# Side-chain changes in a nanobody designed against a SnoaL-like protein

The site on this SnoaL-like domain-containing protein poses a problem of mixed chemistry. Aromatic and aliphatic side chains lie among aspartates and arginines, so a binder must cover nonpolar surface while accommodating charges of both signs. All structures here are computed, and every effect on binding is a judgement drawn from the modelled interface rather than a measurement.

Target sequence: MSPFDGVSPEQFIADFMTSFTDEIVRGEEDPGPIVDRYYTPDMIQIADGVRIDRDKLIAHIRPVRKNLTHYRLEVHEALASGNRIAARFTLHGQMRKKAVATEVHFFGELAADGRMSRAHQLTRALPTGQGGQGGQPAPGKEEA

Starting nanobody: EVQLVESGGGLVQAGGSLRLSCVASGITVKYSALAWYRQPPGNERDWVATIRGRYTFYADSVKGRFTVSRDNAKNTLYLQMNSLEPEDTATYYCWDYSSKIWGQGTLVTVSS

Co-folded model of the target and the binder:
Amino acid sequence: MSPFDGVSPEQFIADFMTSFTDEIVRGEEDPGPIVDRYYTPDMIQIADGVRIDRDKLIAHIRPVRKNLTHYRLEVHEALASGNRIAARFTLHGQMRKKAVATEVHFFGELAADGRMSRAHQLTRALPTGQGGQGGQPAPGKEEA
Amino acid sequence: EVQLVESGGGLVQAGGSLRLSCVASGITVKYSALAWYRQPPGNERDWVATIRGRYTFYADSVKGRFTVSRDNAKNTLYLQMNSLEPEDTATYYCWDYSSKIWGQGTLVTVSS
């Protein structure tokens, strides 16, 4: 069974990332349970060459929760095959009162129960019309 | 304290149907990722179905025959089981991914 049956890959990735980000920024819930609803316990994400496991992802949630205010996801394209998904999307938002836009090239692998087990991404900060680029992606680079 | 209580199991002939219920307390089913697992006699627990947000996921062995759903007003998870086969005989458990709590289980016996 494909975890993408009944929805387009674009809709799946939009819903996955938006729902995860919503849960991160909405409240005071401990990050562990949030991560467990979206990722397997043995998850590994490689983000711009940095290996992120469950504990590291949990640690990165707190700065995102504190600093990300306005956000929206713009999915450009996505493809799926079996339990794998590839997507290109841009996260628009405001971090520490600065407008940010990060284009993400994403590859993911889902477990049969619909949680992400592997992910690989490269990110690129986009100009927002403000001052110079910081040279780093927003704190949500592990994909909120 | 999270509690999950399954019900609706019983004896049914092959080809029949049952609906299982899992009433939750201590969590809000609307916002939870929840699953059904089953343990056939003498075997390990096997994943059956998951609901997370508006998405449902099914093991290949039950796809097209089983439907997982929930009633947010009743804080209840359901498993509708159709076209039951003797191989579906098992104790069925609901599972909450975040709290890692199991229910007590409900026995389904499918006779040939």

Residues are numbered sequentially along each chain, without an antibody numbering scheme. Each trial alters the nanobody and is compared with the parent sequence, meaning the best design up to that point.

## 1. Position 100

Arginine in place of Lys100, in CDR3, is predicted to weaken binding. The parent's lysine lies near a like charge, target Arg54, and the variant has no reliable placement on the target. Arginine keeps the positive charge on a bulkier group, which may be harder to accommodate there. The lysine stays.

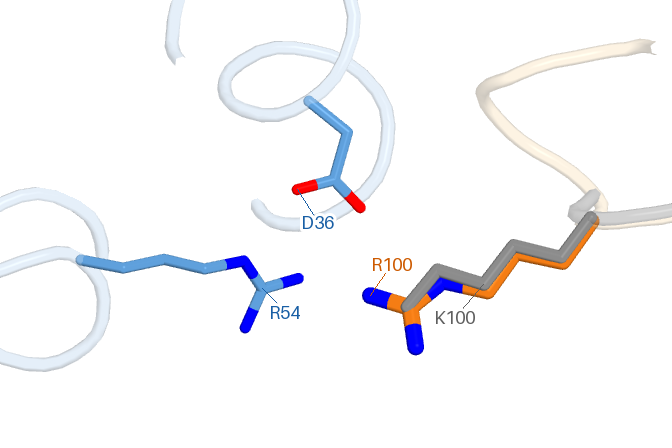
Arginine in place of Lys100, overlaid on the parent's pose near target Asp36 and Arg54, with the old side chain gray, the new one orange and target residues blue. Only one of the repeated predictions is pictured each time, with dashes for its possible hydrogen bonds; the text goes by what most predictions agree on, which may be fewer bonds.

## 2. Positions 33 and 57

With glutamine in place of Ala33 and tyrosine in place of Phe57, the design comes out behind in the prediction. In the parent, Ala33 of CDR1 rests against target Arg37, while Phe57 of CDR2 fits among target Pro3, Phe12, Asp113 and Gly114. Both changes add size and polarity, and the variant's pose is uncertain. Neither is kept.

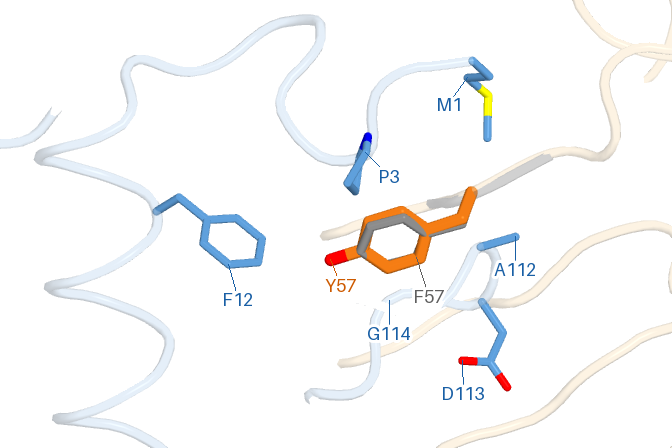
Tyrosine in place of Phe57, overlaid on the parent's pose among target Pro3, Phe12, Asp113 and Gly114.

## 3. Positions 55 and 98

Phenylalanine in place of Tyr55, together with aspartate in place of Ser98, underperforms in silico. Tyr55 of CDR2 lies against target Val7, Phe12 and Asp15 and hydrogen-bonds to that aspartate, while Ser98 of CDR3 touches target Pro33. The variant loses a hydroxyl at one position and gains a charge at the other. No dependable pose shows which matters, and both changes are dropped.

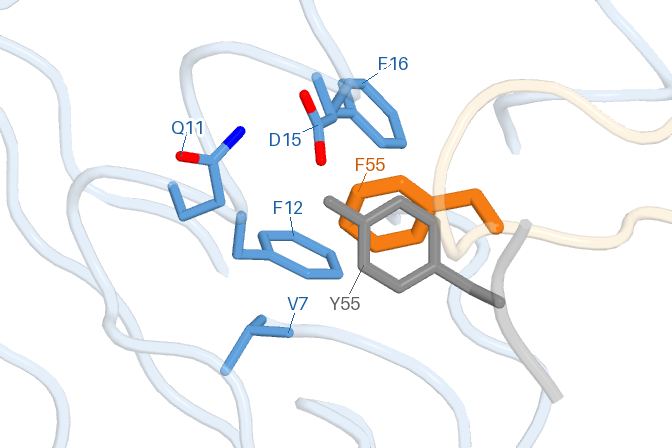
Phenylalanine in place of Tyr55, with target Val7, Gln11, Phe12, Asp15 and Phe16.

## 4. Positions 33 and 57

Asparagine in place of Ala33, paired with tyrosine in place of Phe57, is predicted to weaken binding. Asparagine offers target Arg37 a shorter amide than glutamine does, yet the complex is again poorly defined. Because trial 2 shares the tyrosine, neither result reveals what position 33 tolerates. The parent sequence stands.

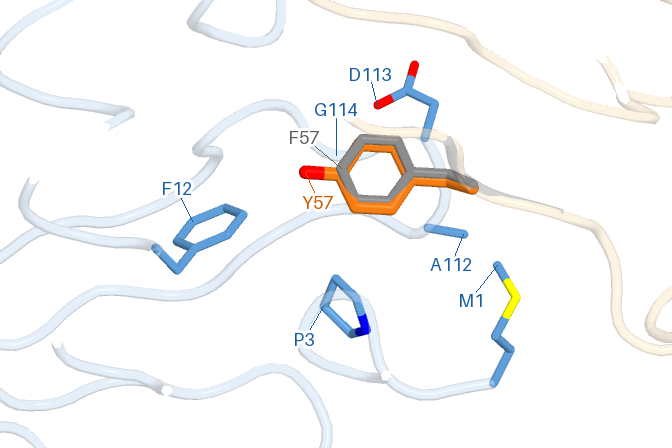
Tyrosine in place of Phe57, superimposed on the parent's pose beside target Pro3, Phe12 and Ala112 to Gly114.

## 5. Position 55

Phenylalanine in place of Tyr55, on its own, is predicted to strengthen binding greatly. The ring still lies against target Val7, Phe12 and Asp15 but gives up the hydrogen bond, and binder Arg52 gains contact with target Tyr38. Ring packing thus appears sufficient here, and a small reseating of CDR2 may contribute to the gain. The result also implicates the aspartate at position 98 in trial 3. This variant becomes the parent sequence.

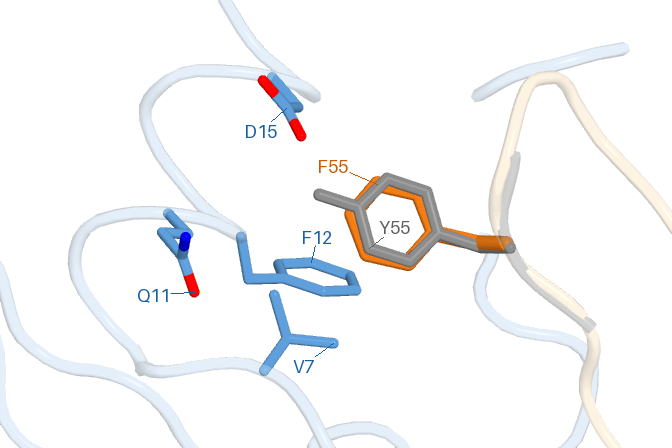
Phenylalanine in place of Tyr55, beside target Val7, Gln11, Phe12 and Asp15.

## 6. Positions 50 and 57

The combination of isoleucine in place of Thr50 and alanine in place of Phe57 comes out far behind in the prediction. Thr50 of CDR2 only grazes target Asp113, whereas Phe57 reaches from target Pro3 and Phe12 to Asp113 and Gly114. The variant cannot be placed with confidence. Removing the ring probably leaves a gap, although the isoleucine may also contribute. Both changes are discarded.

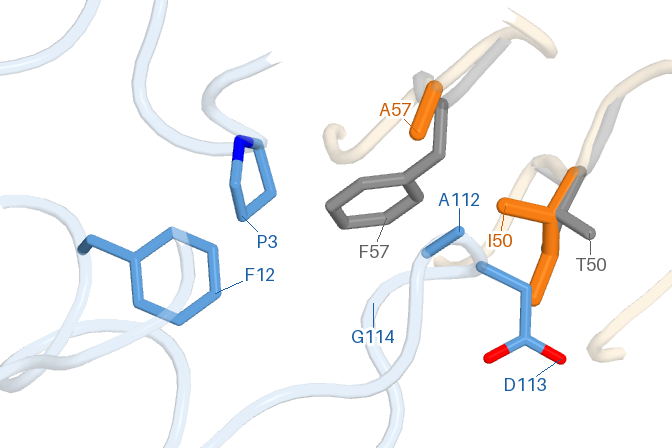
Alanine in place of Phe57 and isoleucine in place of Thr50, overlaid on the parent's pose with target Pro3, Phe12 and Ala112 to Gly114.

## 7. Positions 54 and 57

Phenylalanine in place of binder Arg54, with tyrosine in place of Phe57, underperforms by a wide margin in silico. The arginine, in CDR2, forms a salt bridge with target Asp15 that phenylalanine cannot supply. With the ring at position 57 also altered and no clear binding mode, the cost of losing that charge remains unknown. Neither change is retained.

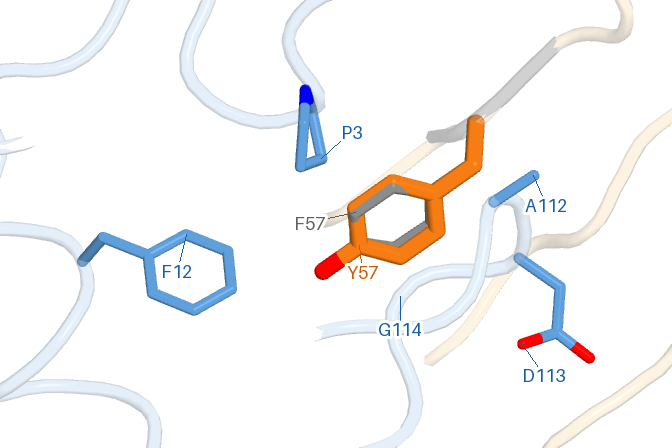
Tyrosine in place of Phe57, laid onto the parent's pose near target Pro3, Phe12 and Asp113.

## 8. Position 57

Tyrosine in place of Phe57, as the sole change, is predicted to weaken binding severely. One added hydroxyl is enough to leave the pose unresolved. The space between target Pro3, Phe12, Asp113 and Gly114 may be too tight for it, or may bury it without a hydrogen-bond partner. This change could by itself account for trials 2, 4 and 7. Phe57 stays.

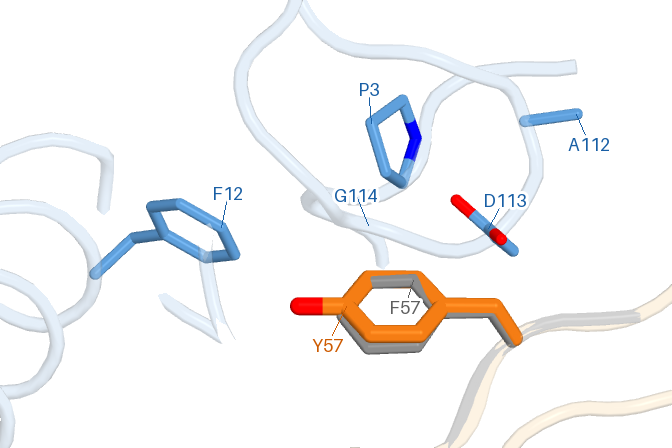
Tyrosine in place of Phe57, overlaid on the parent's pose with target Pro3, Phe12, Ala112, Asp113 and Gly114.

## 9. Position 32

Isoleucine in place of Ser32, in CDR1, comes out about level in the prediction. The serine only brushes target Arg37, and the isoleucine makes no persistent target contact. Nearby, binder Val29 now meets target Arg37, Lys30 forms a salt bridge with target Asp22, and Tyr31 touches target Ser19. These added contacts bring no clear advantage, and the parent sequence is unchanged.

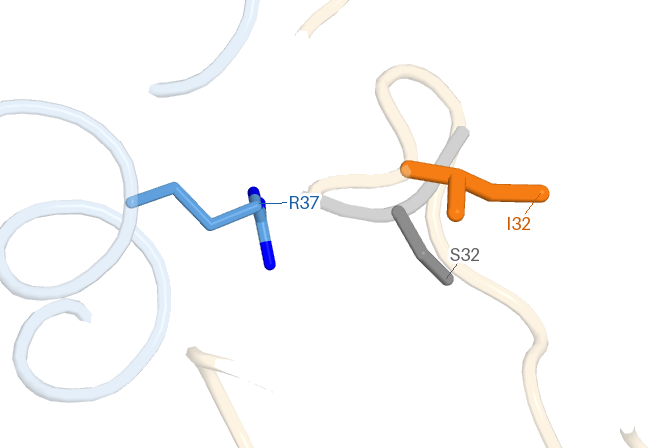
Isoleucine in place of Ser32, with target Arg37.

## 10. Positions 52 and 54

Glutamate in place of Arg52 and glutamine in place of binder Arg54 together fall far behind in the prediction. Arg52 of CDR2 lies against target Phe16 and Tyr38 and hydrogen-bonds to the backbone of target Arg37 and Gly114. Glutamate cannot donate those bonds, and neutral glutamine cannot keep the salt bridge to target Asp15. Either loss could explain why no credible pose emerges. Both arginines remain.

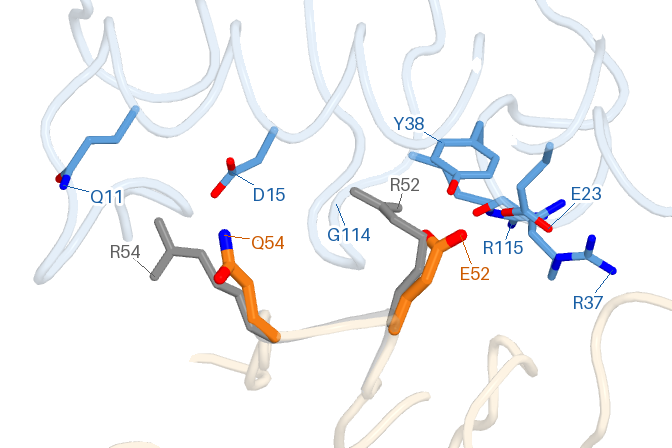
Glutamate in place of Arg52 and glutamine in place of binder Arg54, overlaid on the parent's pose near target Asp15, Arg37, Tyr38 and Gly114.

## 11. Positions 57 and 100

Tyrosine in place of Phe57, combined with asparagine in place of Lys100, is predicted to weaken binding sharply. In this parent, Lys100 forms a salt bridge with target Asp36 while remaining near target Arg54. Asparagine would remove both the attraction and the repulsion. The variant's placement is uncertain, and since the tyrosine alone is so costly, little can be inferred about position 100. Neither change is kept.

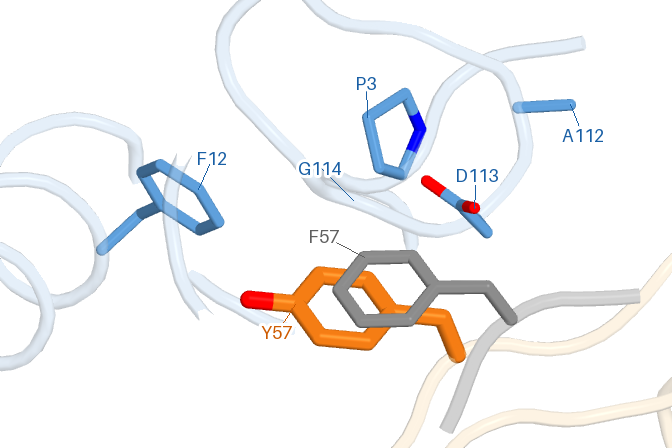
Tyrosine in place of Phe57, with target Pro3, Phe12 and Ala112 to Gly114.

## 12. Positions 54 and 58

With lysine in place of binder Arg54 and methionine in place of Tyr58, the design outperforms the parent sequence in silico. Lysine retains the positive charge but only skims target Asp15, where arginine formed a salt bridge. Position 58, also in CDR2, has no lasting target contact before or after. The contacts do not explain the gain, and neither change can be credited alone. Both are carried forward.

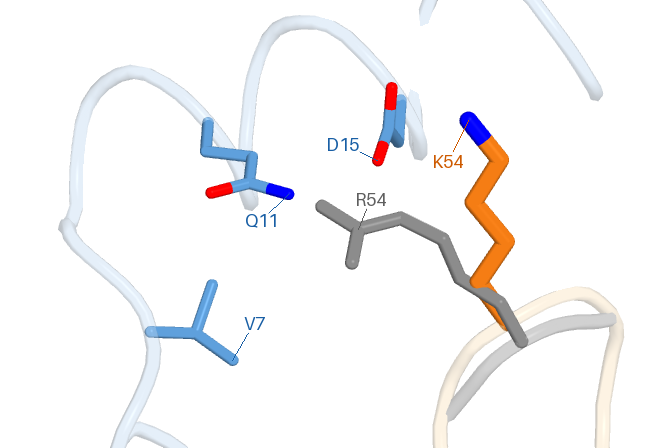
Lysine in place of binder Arg54, with target Val7, Gln11 and Asp15.

## 13. Positions 55 and 98

Lysine in place of Phe55, along with asparagine in place of Ser98, underperforms heavily in silico. Phe55 covers target Val7 and Phe12, a nonpolar patch that a charged, flexible chain probably suits poorly. Ser98 in this parent sits against target Pro33 and hydrogen-bonds to its backbone and to target Arg37, an arrangement that a larger amide might disturb. The variant yields no trustworthy pose, and both changes are rejected.

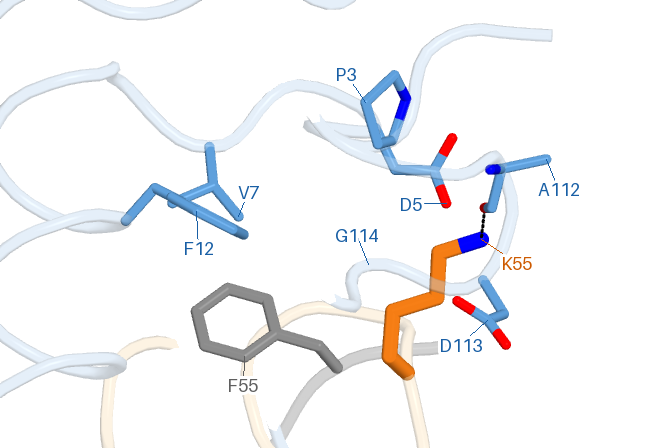
Lysine in place of Phe55, with target residues including Pro3, Val7, Phe12 and Asp113.

## 14. Position 97

Valine in place of Tyr97, in CDR3, is predicted to weaken binding. The tyrosine lies against target Arg37, Asp113 and Arg115 and hydrogen-bonds to Asp113, while valine touches only Arg115. A short nonpolar side chain apparently lacks the reach and the hydroxyl that this charged patch rewards. Tyr97 is retained.

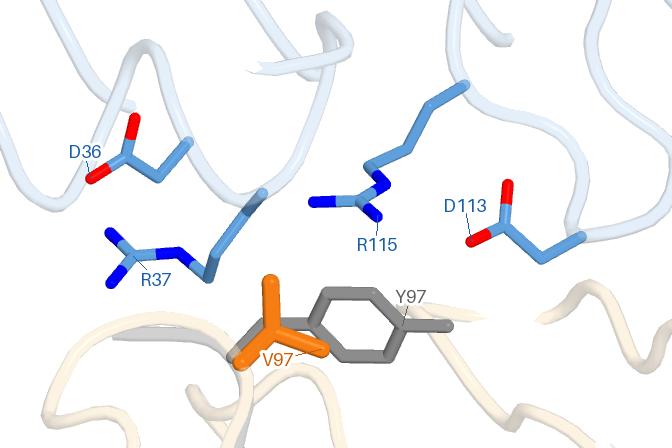
Valine in place of Tyr97, with target Asp36, Arg37, Asp113 and Arg115.

## 15. Positions 33 and 97

Aspartate in place of Ala33 and aspartate in place of Tyr97 put the design far behind in the prediction. Both original residues touch target Arg37, so acids might seem complementary, but neither aspartate holds a target contact and the nanobody adopts a different pose. Lost packing and repulsion from target Asp113 are plausible causes. The parent sequence stands.

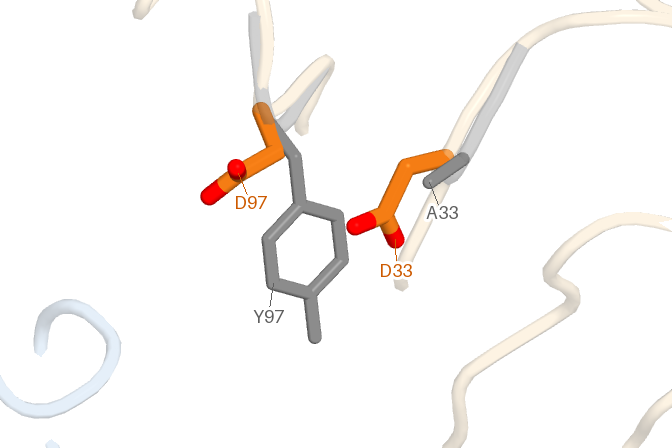
Aspartates in place of Tyr97 and Ala33, with the parent laid onto the new pose and no target residue close enough to draw.

## 16. Positions 55 and 99

Tyrosine in place of Phe55, together with arginine in place of Ser99, is predicted to strengthen binding. The tyrosine keeps the ring contacts with target Val7, Phe12 and Asp15 and restores the hydrogen bond to Asp15. In CDR3, Ser99 had no stable contact, whereas the arginine approaches a like charge, target Arg37. Binder Tyr97 loses its packing against target Arg37 and Asp113 but keeps its hydrogen bond.

The contacts do not readily explain the gain, and the two changes are not separated. Taken with trial 5, the result suggests that the hydroxyl's value depends on the surrounding sequence. Both changes are kept.

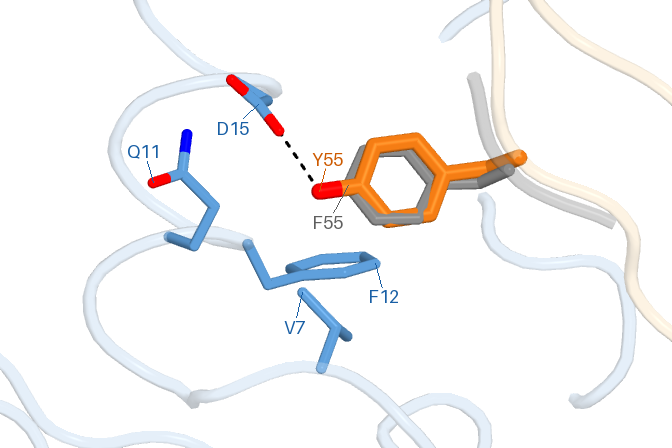
Tyrosine in place of Phe55, beside target Val7, Gln11, Phe12 and Asp15.

## Final design and what the target favors

The best design overall is that of trial 16: EVQLVESGGGLVQAGGSLRLSCVASGITVKYSALAWYRQPPGNERDWVATIRGKYTFMADSVKGRFTVSRDNAKNTLYLQMNSLEPEDTATYYCWDYSRKIWGQGTLVTVSS

It comes out far ahead of the starting nanobody in the prediction, with a confidently modelled interface. Position 55 has returned to tyrosine, leaving Lys54, Met58 and Arg99 as the only differences. In this model, Lys54 does form a salt bridge with target Asp15. The binder's framework also takes part, with Trp47 against target Ala112 and Asp113, Asp60 against target Met1, and Lys63 paired with target Asp5.

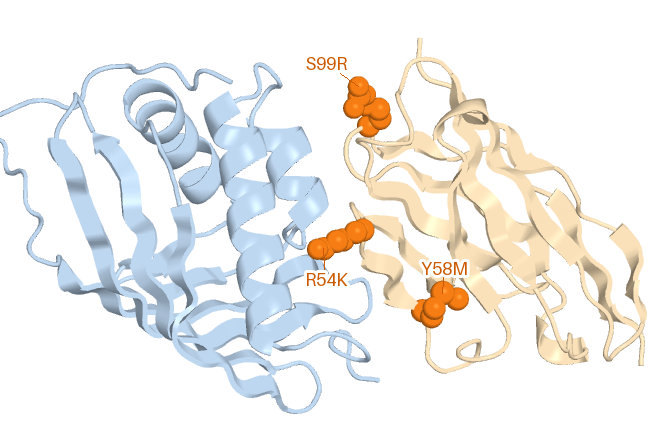
The final complex, with the target pale blue, the binder pale orange and side chains that differ from the start as orange spheres.

The predictions favor an interface built around the binder's CDR2. Position 57 is best left as phenylalanine against target Pro3 and Phe12, and position 55 suits either phenylalanine or tyrosine over target Val7 and Phe12. The leading designs all keep Arg52 bonded to the target backbone and a positive residue at 54 near target Asp15, although neither feature is tested alone.

In the binder's CDR3, the predictions favor Tyr97 reaching target Asp113 and Arg115, and lysine over arginine at 100. Small residues at 33 and 98, beside target Arg37 and Pro33, persist throughout, on evidence from paired changes only. The clearest things to avoid are a hydroxyl on the ring at 57 and a short nonpolar residue at 97. Variants that add acids at 33, 52, 97 or 98 also fall behind, always with another change present, so a nearby target arginine is not reason enough to introduce a negative charge.